Mutations in a minibinder designed against an ATP-binding protein from Bacillota

Target, an ATP-binding protein from Bacillota: MFYDEITQLIATHREDDWWDFKQEHHNDKAELVHDILCMANNRARRDSYIIFGVEDNTFSILGVENDERRRNQQNIVDILRNISFAGGVRPRIEVQTIIIDSHEIDVLIIKDSFETPFYLEREYRDKLVKNEKSELYGKIVRPYHIYTRVVGKNTAVH

Starting binder: MEEYRVIPPLSREELRELLDELVQLARRIFGDEDVGNASVYFFFEGGRLVVVVENENERKEFEFRV

Here is the predicted structure of the unmutated complex.
């Protein structure tokens, strides 16, 4: 069951190639696109998750019900549609919301695909971040770069 | 730039195989502890393969001739 899978991942108190925890949704759309690309291009050979509403140090369930940055599935699909992916082939995503401990948890699902790797033909930057002089310089996702995710698991042996 | 810097025509299958190899290489080069929760990316430029591994503490860049 999807609920059971997500609660079990939270209970591991760790992350892996195919799941990641974030306390809140991304502010910078380019950070979101980067994280989607990393998941879409990972080598876990299964659907991947970005799980919003979980604090990544303590794994506390805080929820996104009051997250001002929250994006739904259509919001994210629209962002991806406006990006110049090589070959016109873009990651497929879904968003599922579940309730854990009376908190809303959004799970961004990046679908496993035979069309990997995904990459851009033009740089992508969130226009809302660009005109801040200096230290508010936003993320740039670069064209013809293959972004992926690698999580080392073998701390000193298991 | 722009013209085809994912290198002379690798198929998607070839890019996936390269990705598999680079992921494994990154783990061996850095040791499992050093790779940690890392972002990895690569690109081709000027007959070189550039591989970047970064996390919140450090960034390492490698170049290989191809």
């Amino acid at each position: 069951m999807f609920y059971d899978e997500i609660t079990q991942l939270i209970a591991t108190h760790r992350e892996d190639d195919w799941w990641d925890f974030k306390q809140e949704h991304h502010n910078d759309k380019a950070e979101l696109v980067h994280d989607i690309l990393c998941m879409a291009n990972n080598r876990a050979r299964r659907d991947s998750y970005i799980i919003f509403g979980v604090e990544d140090n303590t794994f506390s369930i805080l929820g996104v019900e009051n997250d001002e940055r929250r994006r739904n599935q259509q919001n994210i699909v629209d962002i991806l549609r406006n990006i110049s992916f090589a070959g016109g082939v873009r990651p497929r995503i879904e968003v599922q919301t579940i309730i854990i401990d009376s908190h809303e948890i959004d799970v961004l699902i990046i679908k496993d695909s035979f069309e990997t790797p995904f990459y851009l033909e033009r740089e992508y930057r969130d226009k809302l971040v660009k005109n801040e002089k200096s230290e508010l310089y936003g993320k740039i996702v670069r064209p013809y770069h293959i972004y992926t995710r690698v999580v080392g698991k073998n701390t000193a042996v298991h | 730039m722009e013209e085809y810097r994912v290198i002379p025509p690798l198929s998607r299958e070839e890019l996936r195989e390269l990705l598999d190899e680079l992921v494994q290489l990154a783990r061996r080069i850095f040791g499992d502890e050093d790779v940690g929760n890392a972002s990895v990316y690569f690109f081709f430029e000027g007959g070189r393969l550039v591989v970047v591994v970064e996390n919140e503490n450090e960034r390492k860049e490698f170049e290989f001739r191809v």

All structures and effects on binding described here are computed predictions, not measurements.

The first mutant carries L15K, in the binder's first helix, where Leu15 rests against target Pro117. The predicted outcome is a loss of binding to the target. Lysine still touches Pro117, but its charged side chain is probably a poorer partner than leucine for the nonpolar proline ring. Leu15 is retained.

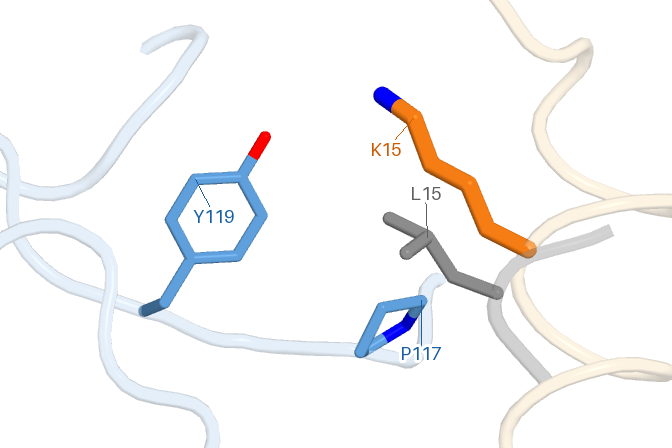
L15K beside target Pro117 and Tyr119, with the old side chain in gray, the new one in orange and target residues in blue. Throughout, dashed lines are the polar contacts of just the one model drawn; the text counts only contacts that most of the models share.

In the same helix, R27Q replaces an arginine that forms a salt bridge with target Asp17. Relative to the best design so far, the mutant is predicted to be a poorer binder. Gln27 lies against target Val150 and Lys153, but a neutral amide cannot replace the charge pair, which likely explains the loss. Arg27 stays.

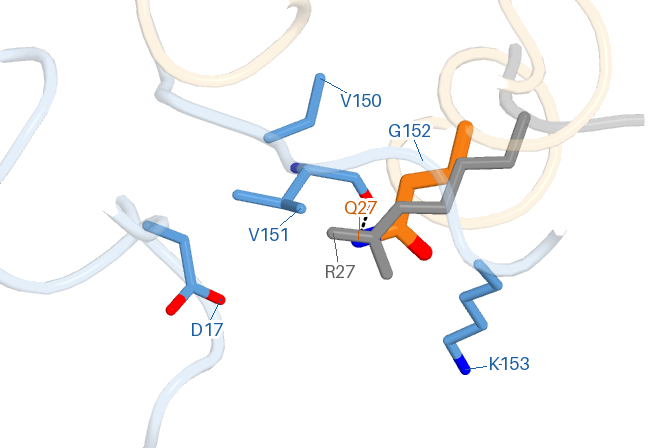
R27Q with target Asp17, Val150 and Lys153.

E33D shortens a binder loop residue that only grazes target Asn154. This variant is expected to keep its affinity. Asp33 makes no lasting contact with the target, and the position seems too peripheral for the length of the acid to matter. The mutation is not carried forward.

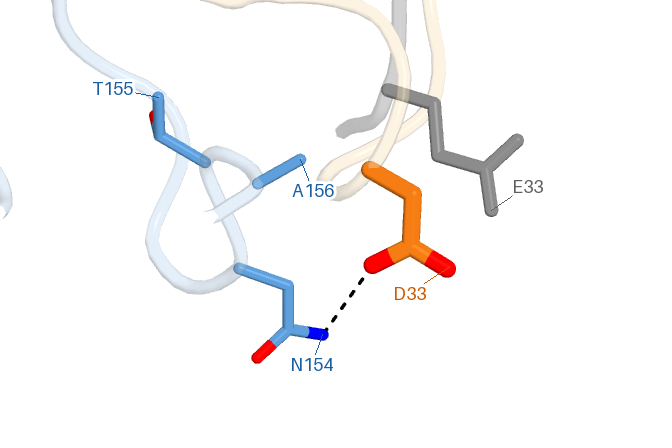
E33D near target Asn154 and Thr155.

F43Q alters the binder's first strand, where Phe43 packs against target His145. The computed outcome is weaker binding. Gln43 keeps the contact and adds a hydrogen bond to the histidine, yet this apparently does not make up for the broad, flat surface of the aromatic ring. The mutation is discarded.

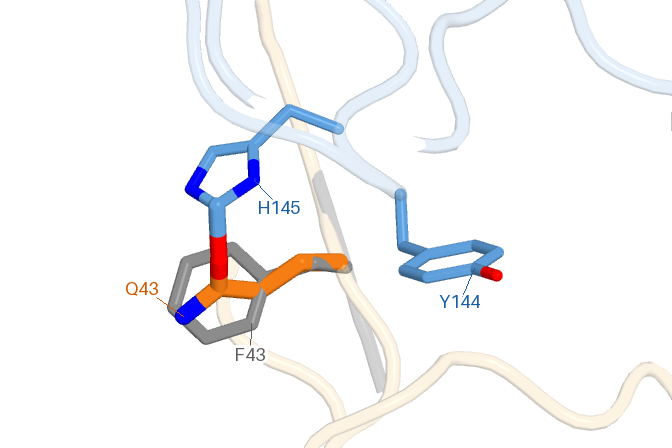
F43Q with target Tyr144 and His145.

F43S exchanges the same phenylalanine, the partner of target His145, for a much smaller residue. Compared with the best design so far, it yields a poorer predicted binder. Serine still reaches His145 but offers little surface. With two polar replacements of different length both falling short, the ring itself appears to matter, and Phe43 is kept.

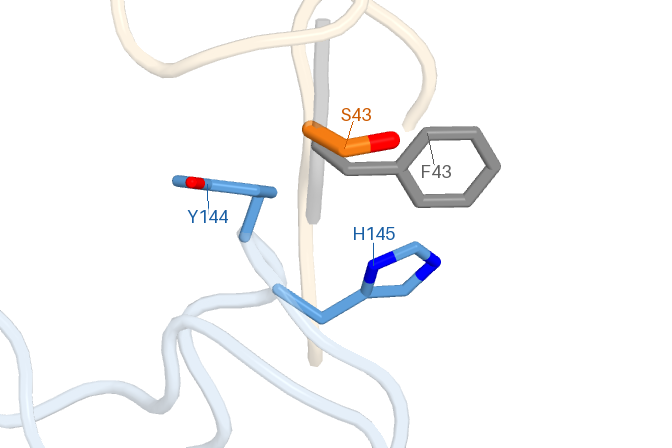
F43S with target Tyr144 and His145.

V35L lies in the loop leading into the binder's first strand, where Val35 makes only glancing contact with target Gly152. The variant gains predicted affinity. Leu35 packs against both Val150 and Gly152 of the target, and nearby binder Asp32 now settles against target Gly152 and Lys153. The longer nonpolar side chain probably spans a gap that valine left open. This mutant becomes the best design so far.

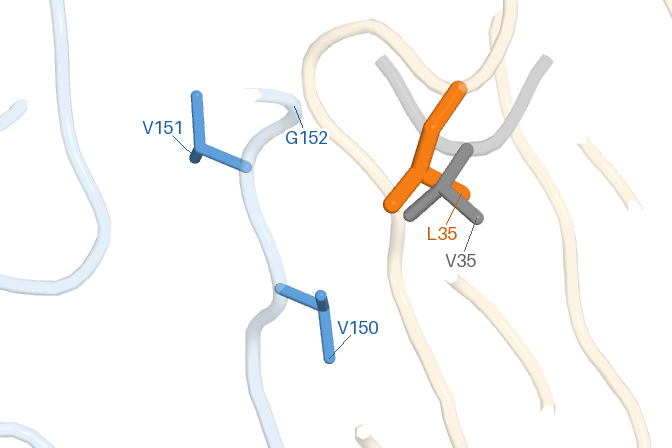
V35L with target Val150, Val151 and Gly152.

R16F changes a residue in the binder's first helix that hydrogen-bonds to the backbone of target Phe114 and Thr116 and packs on Thr116 and Arg43, close to the latter's like charge. The modelled outcome is a loss of binding. Phe16 preserves the packing but forms neither hydrogen bond, and binder Asp20 loses its salt bridge to target Arg45. Removing the repulsion seems insufficient when no polar interaction replaces those lost. The mutation is dropped.

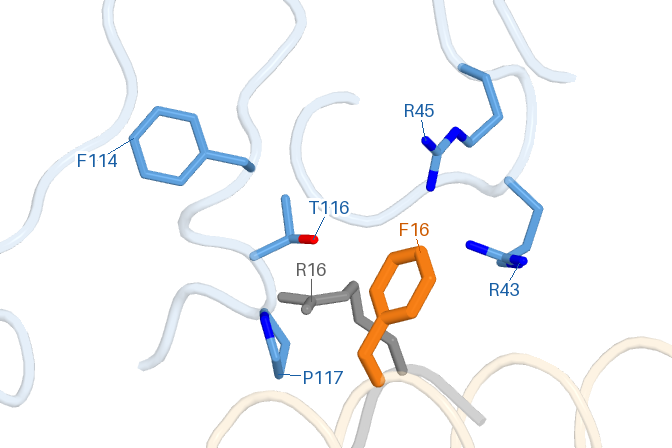
R16F with target Arg43, Arg45, Phe114 and Thr116.

G36K adds a side chain to a binder loop glycine that makes a main-chain hydrogen bond with target Gly152. Relative to the best design so far, the mutant is predicted to be an equivalent binder. Lys36 has no stable target contact, and the adjacent binder residues Leu35 and Asn37 also lose contacts. New ones, from binder Pro8 to target Tyr144 and binder Ser39 to target His34, may compensate. Gly36 remains.

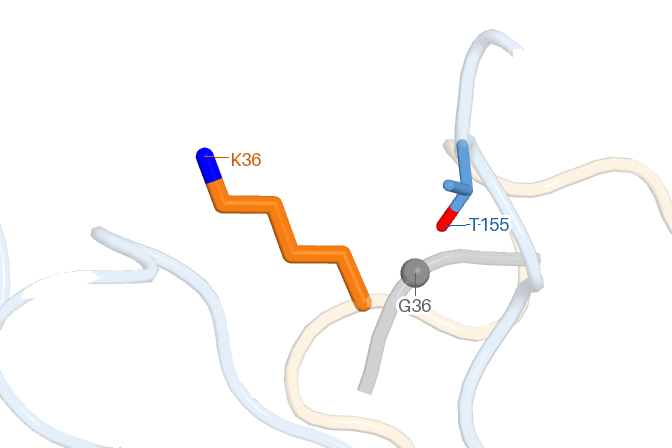
G36K near target Thr155.

F42W enlarges a residue in the binder's first strand that both packs against target Ile146 and pairs with its backbone. The variant suffers a large drop in predicted affinity. Trp42 maintains both interactions, so its own contacts do not explain the result. Binder Leu19 does shift from target Ile146 to Asn41, hinting that the bulkier ring disturbs the neighboring helix. Phe42 is retained.

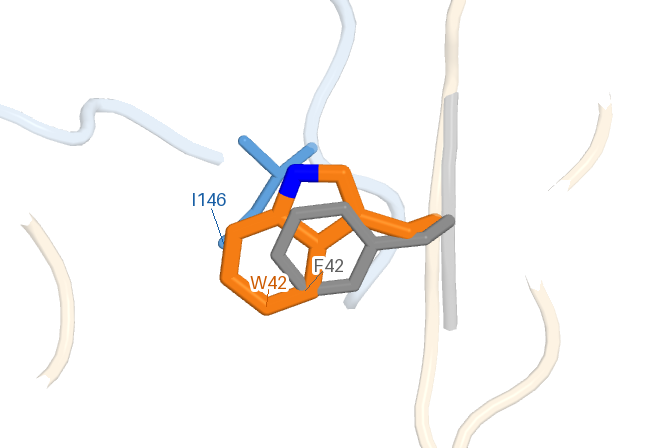
F42W against target Ile146.

On the same strand, V40W replaces a valine that pairs with the backbone of target Thr148 and packs against Thr148 and Val150. The predicted outcome is a large loss of binding. Trp40 keeps these contacts, but binder Leu19 again leaves target Ile146, and binder Asp32 leaves target Gly152. The site probably lacks room for an indole unless the surrounding residues move. Val40 stays.

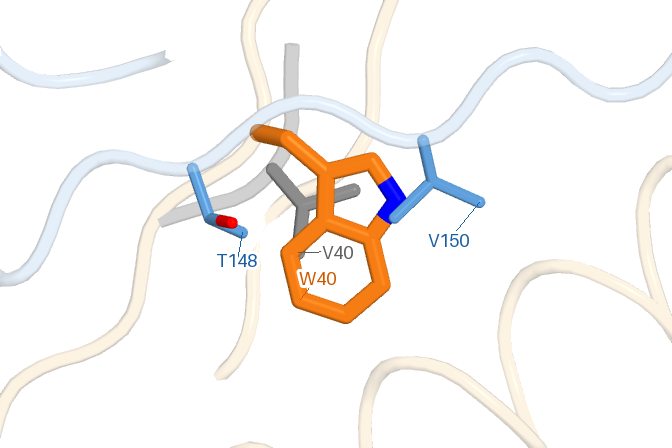
V40W with target Thr148 and Val150.

R12W falls early in the binder's first helix, where Arg12 hydrogen-bonds to the backbone of target Glu115 and Pro117. Set against the best design so far, the mutant is a poorer binder in the prediction. Trp12 packs on target Pro117 and Tyr119 but makes neither bond. The exposed carbonyls of this loop seem better served by arginine's several donors than by aromatic packing, and Arg12 is kept.

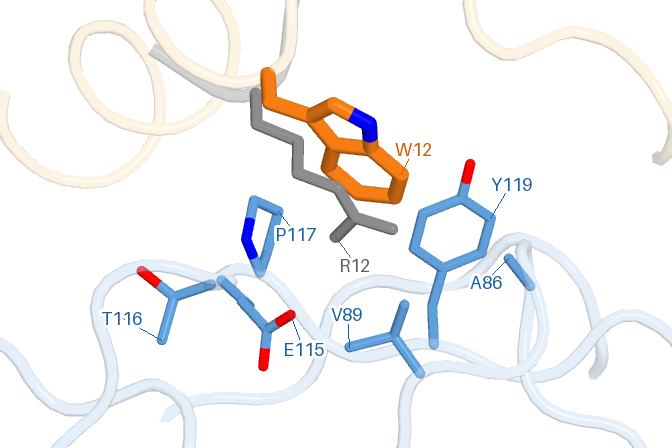
R12W with target Glu115, Thr116, Pro117 and Tyr119.

L15K is next made in the design carrying V35L, where binder Leu15 still rests on target Pro117. This variant is predicted to lose a great deal of affinity. Lys15 touches Pro117 and gains a hydrogen bond to target Tyr119, which likely cannot repay the cost of placing a charge at a nonpolar contact. The contacts do not show why the penalty is greater this time. Leucine is again retained.

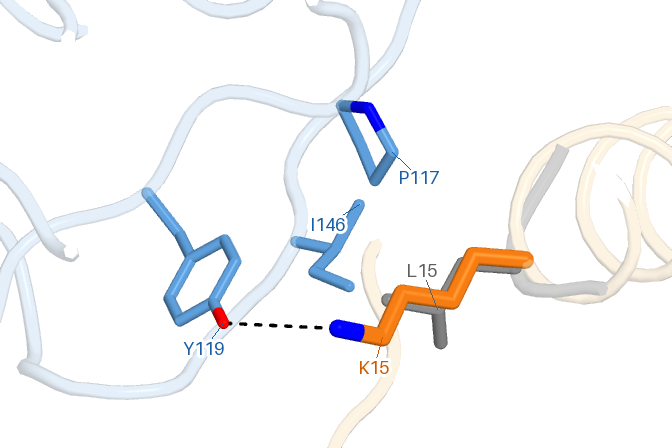
L15K with target Pro117, Tyr119 and Ile146.

N37G removes the side chain at the start of the binder's first strand, where Asn37 hydrogen-bonds to target Glu15 and packs on Val151. The computed outcome is reduced binding. Gly37 loses the hydrogen bond and hardly reaches Val151, while binder Asp32 and Leu35 also give up contacts. Glycine's flexibility may loosen the preceding loop, compounding the direct loss. The mutation is not kept.

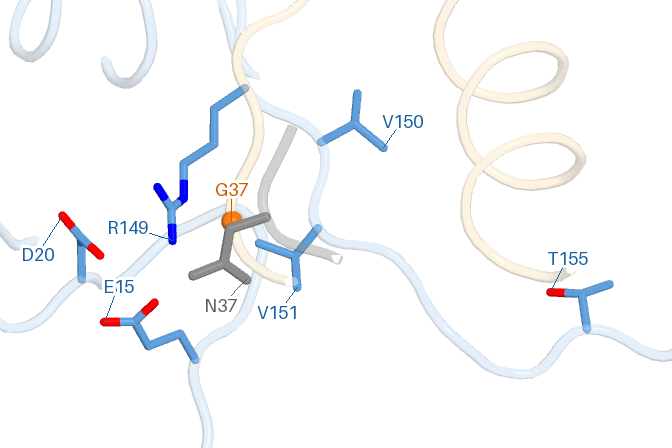
N37G with target Glu15, Arg149 and Val151.

In that binder loop, D32V replaces an aspartate lying against target Gly152 and Lys153. Relative to the best design so far, it makes a weaker predicted binder. Val32 packs on target Val150 instead, and binder Leu35 loses its contacts with both Val150 and Gly152. The valine appears to rearrange the loop at Leu35's expense, and it also removes a negative charge near Lys153. Asp32 stays.

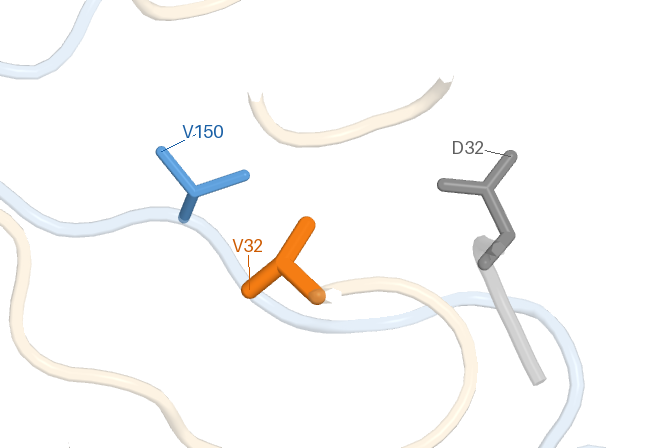
D32V near target Val150, with the old binder laid onto the new pose.

R16E reverses the charge of binder Arg16, which bonds to the backbone of target Phe114 and Thr116 and sits beside target Arg43. The variant is predicted to gain affinity. Glu16 forms salt bridges with target Arg43 and Arg45, hydrogen-bonds to Thr116, and packs on Thr116 and Pro117. Binder Arg12 meanwhile takes over the backbone bonds to Phe114 and Thr116, releasing the one to Glu115. Turning repulsion into attraction while that loop stays engaged is the likely benefit. This mutant, carrying V35L and R16E, is now the best design so far.

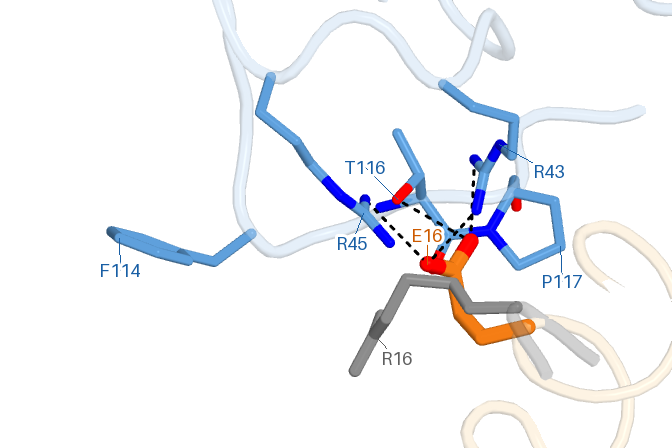
R16E with target Arg43, Arg45, Thr116 and Pro117.

V40A trims binder Val40, which in this design packs against target Thr148 and pairs with its backbone. The predicted outcome is a loss of binding. Ala40 keeps the backbone bond but not the packing, and binder Pro8 and Leu15 lose contact with target Tyr119. Alanine probably underfills a space that tryptophan overfilled, so Val40 is retained.

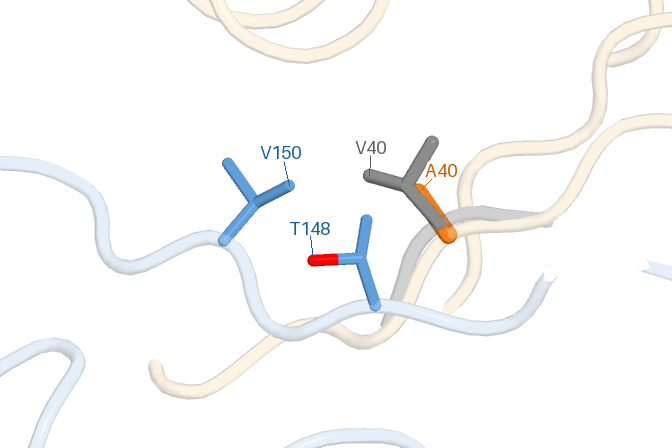
V40A with target Thr148 and Val150.

E16Q neutralizes binder Glu16, which forms salt bridges with target Arg43 and Arg45 and contacts Thr116 and Pro117. Compared with the best design so far, the mutant is expected to bind less well. Gln16 hydrogen-bonds to Thr116 and touches Arg43, but both salt bridges are gone. Because the two side chains are so alike in shape, the result points to the negative charge as glutamate's main advantage. Glu16 is kept.

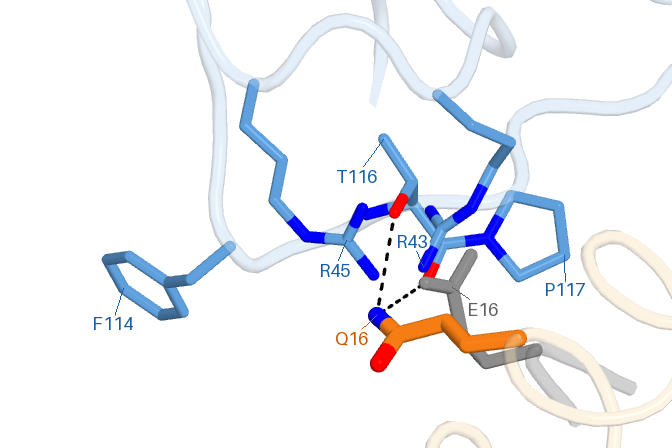
E16Q with target Arg43, Arg45 and Thr116.

The best design overall carries V35L and R16E. Its interface is modelled with confidence, and it is predicted to bind far better than the starting design.

Final binder: MEEYRVIPPLSREELEELLDELVQLARRIFGDEDLGNASVYFFFEGGRLVVVVENENERKEFEFRV

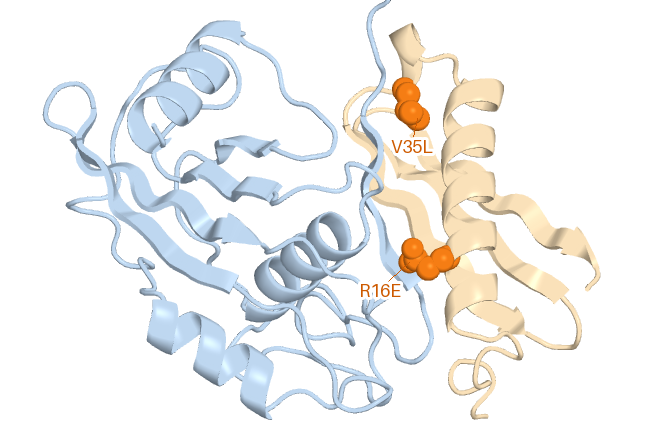
The final complex, with the target in pale blue, the binder in pale orange and the side chains that differ from the start as orange spheres.

Against this target, the predictions favor a binder strand whose backbone, at positions 38, 40 and 42, pairs with target Val150, Thr148 and Ile146. Its side chains should fit closely: valine at 40, phenylalanine at 42, an aromatic ring at 43 against target His145, and asparagine at 37 to reach target Glu15. In the preceding loop, the models prefer leucine at 35 against target Val150 and Gly152, with aspartate at 32 beside target Lys153.

Along the binder's helix, they favor complementary chemistry. An acid at 16 joins binder Asp20 in pairing with target Arg43 and Arg45, arginine at 27 meets target Asp17, and arginine at 12 bonds to the backbone of target Phe114 and Thr116. Position 15 suits a nonpolar residue against target Pro117. The predictions disfavor lysine at 15, tryptophan at 12, 40 or 42, smaller side chains at 37, 40 or 43, and the loss of charge at 16, 27 or 32. Positions 33 and 36 tolerate the one substitution tried at each, with no predicted gain.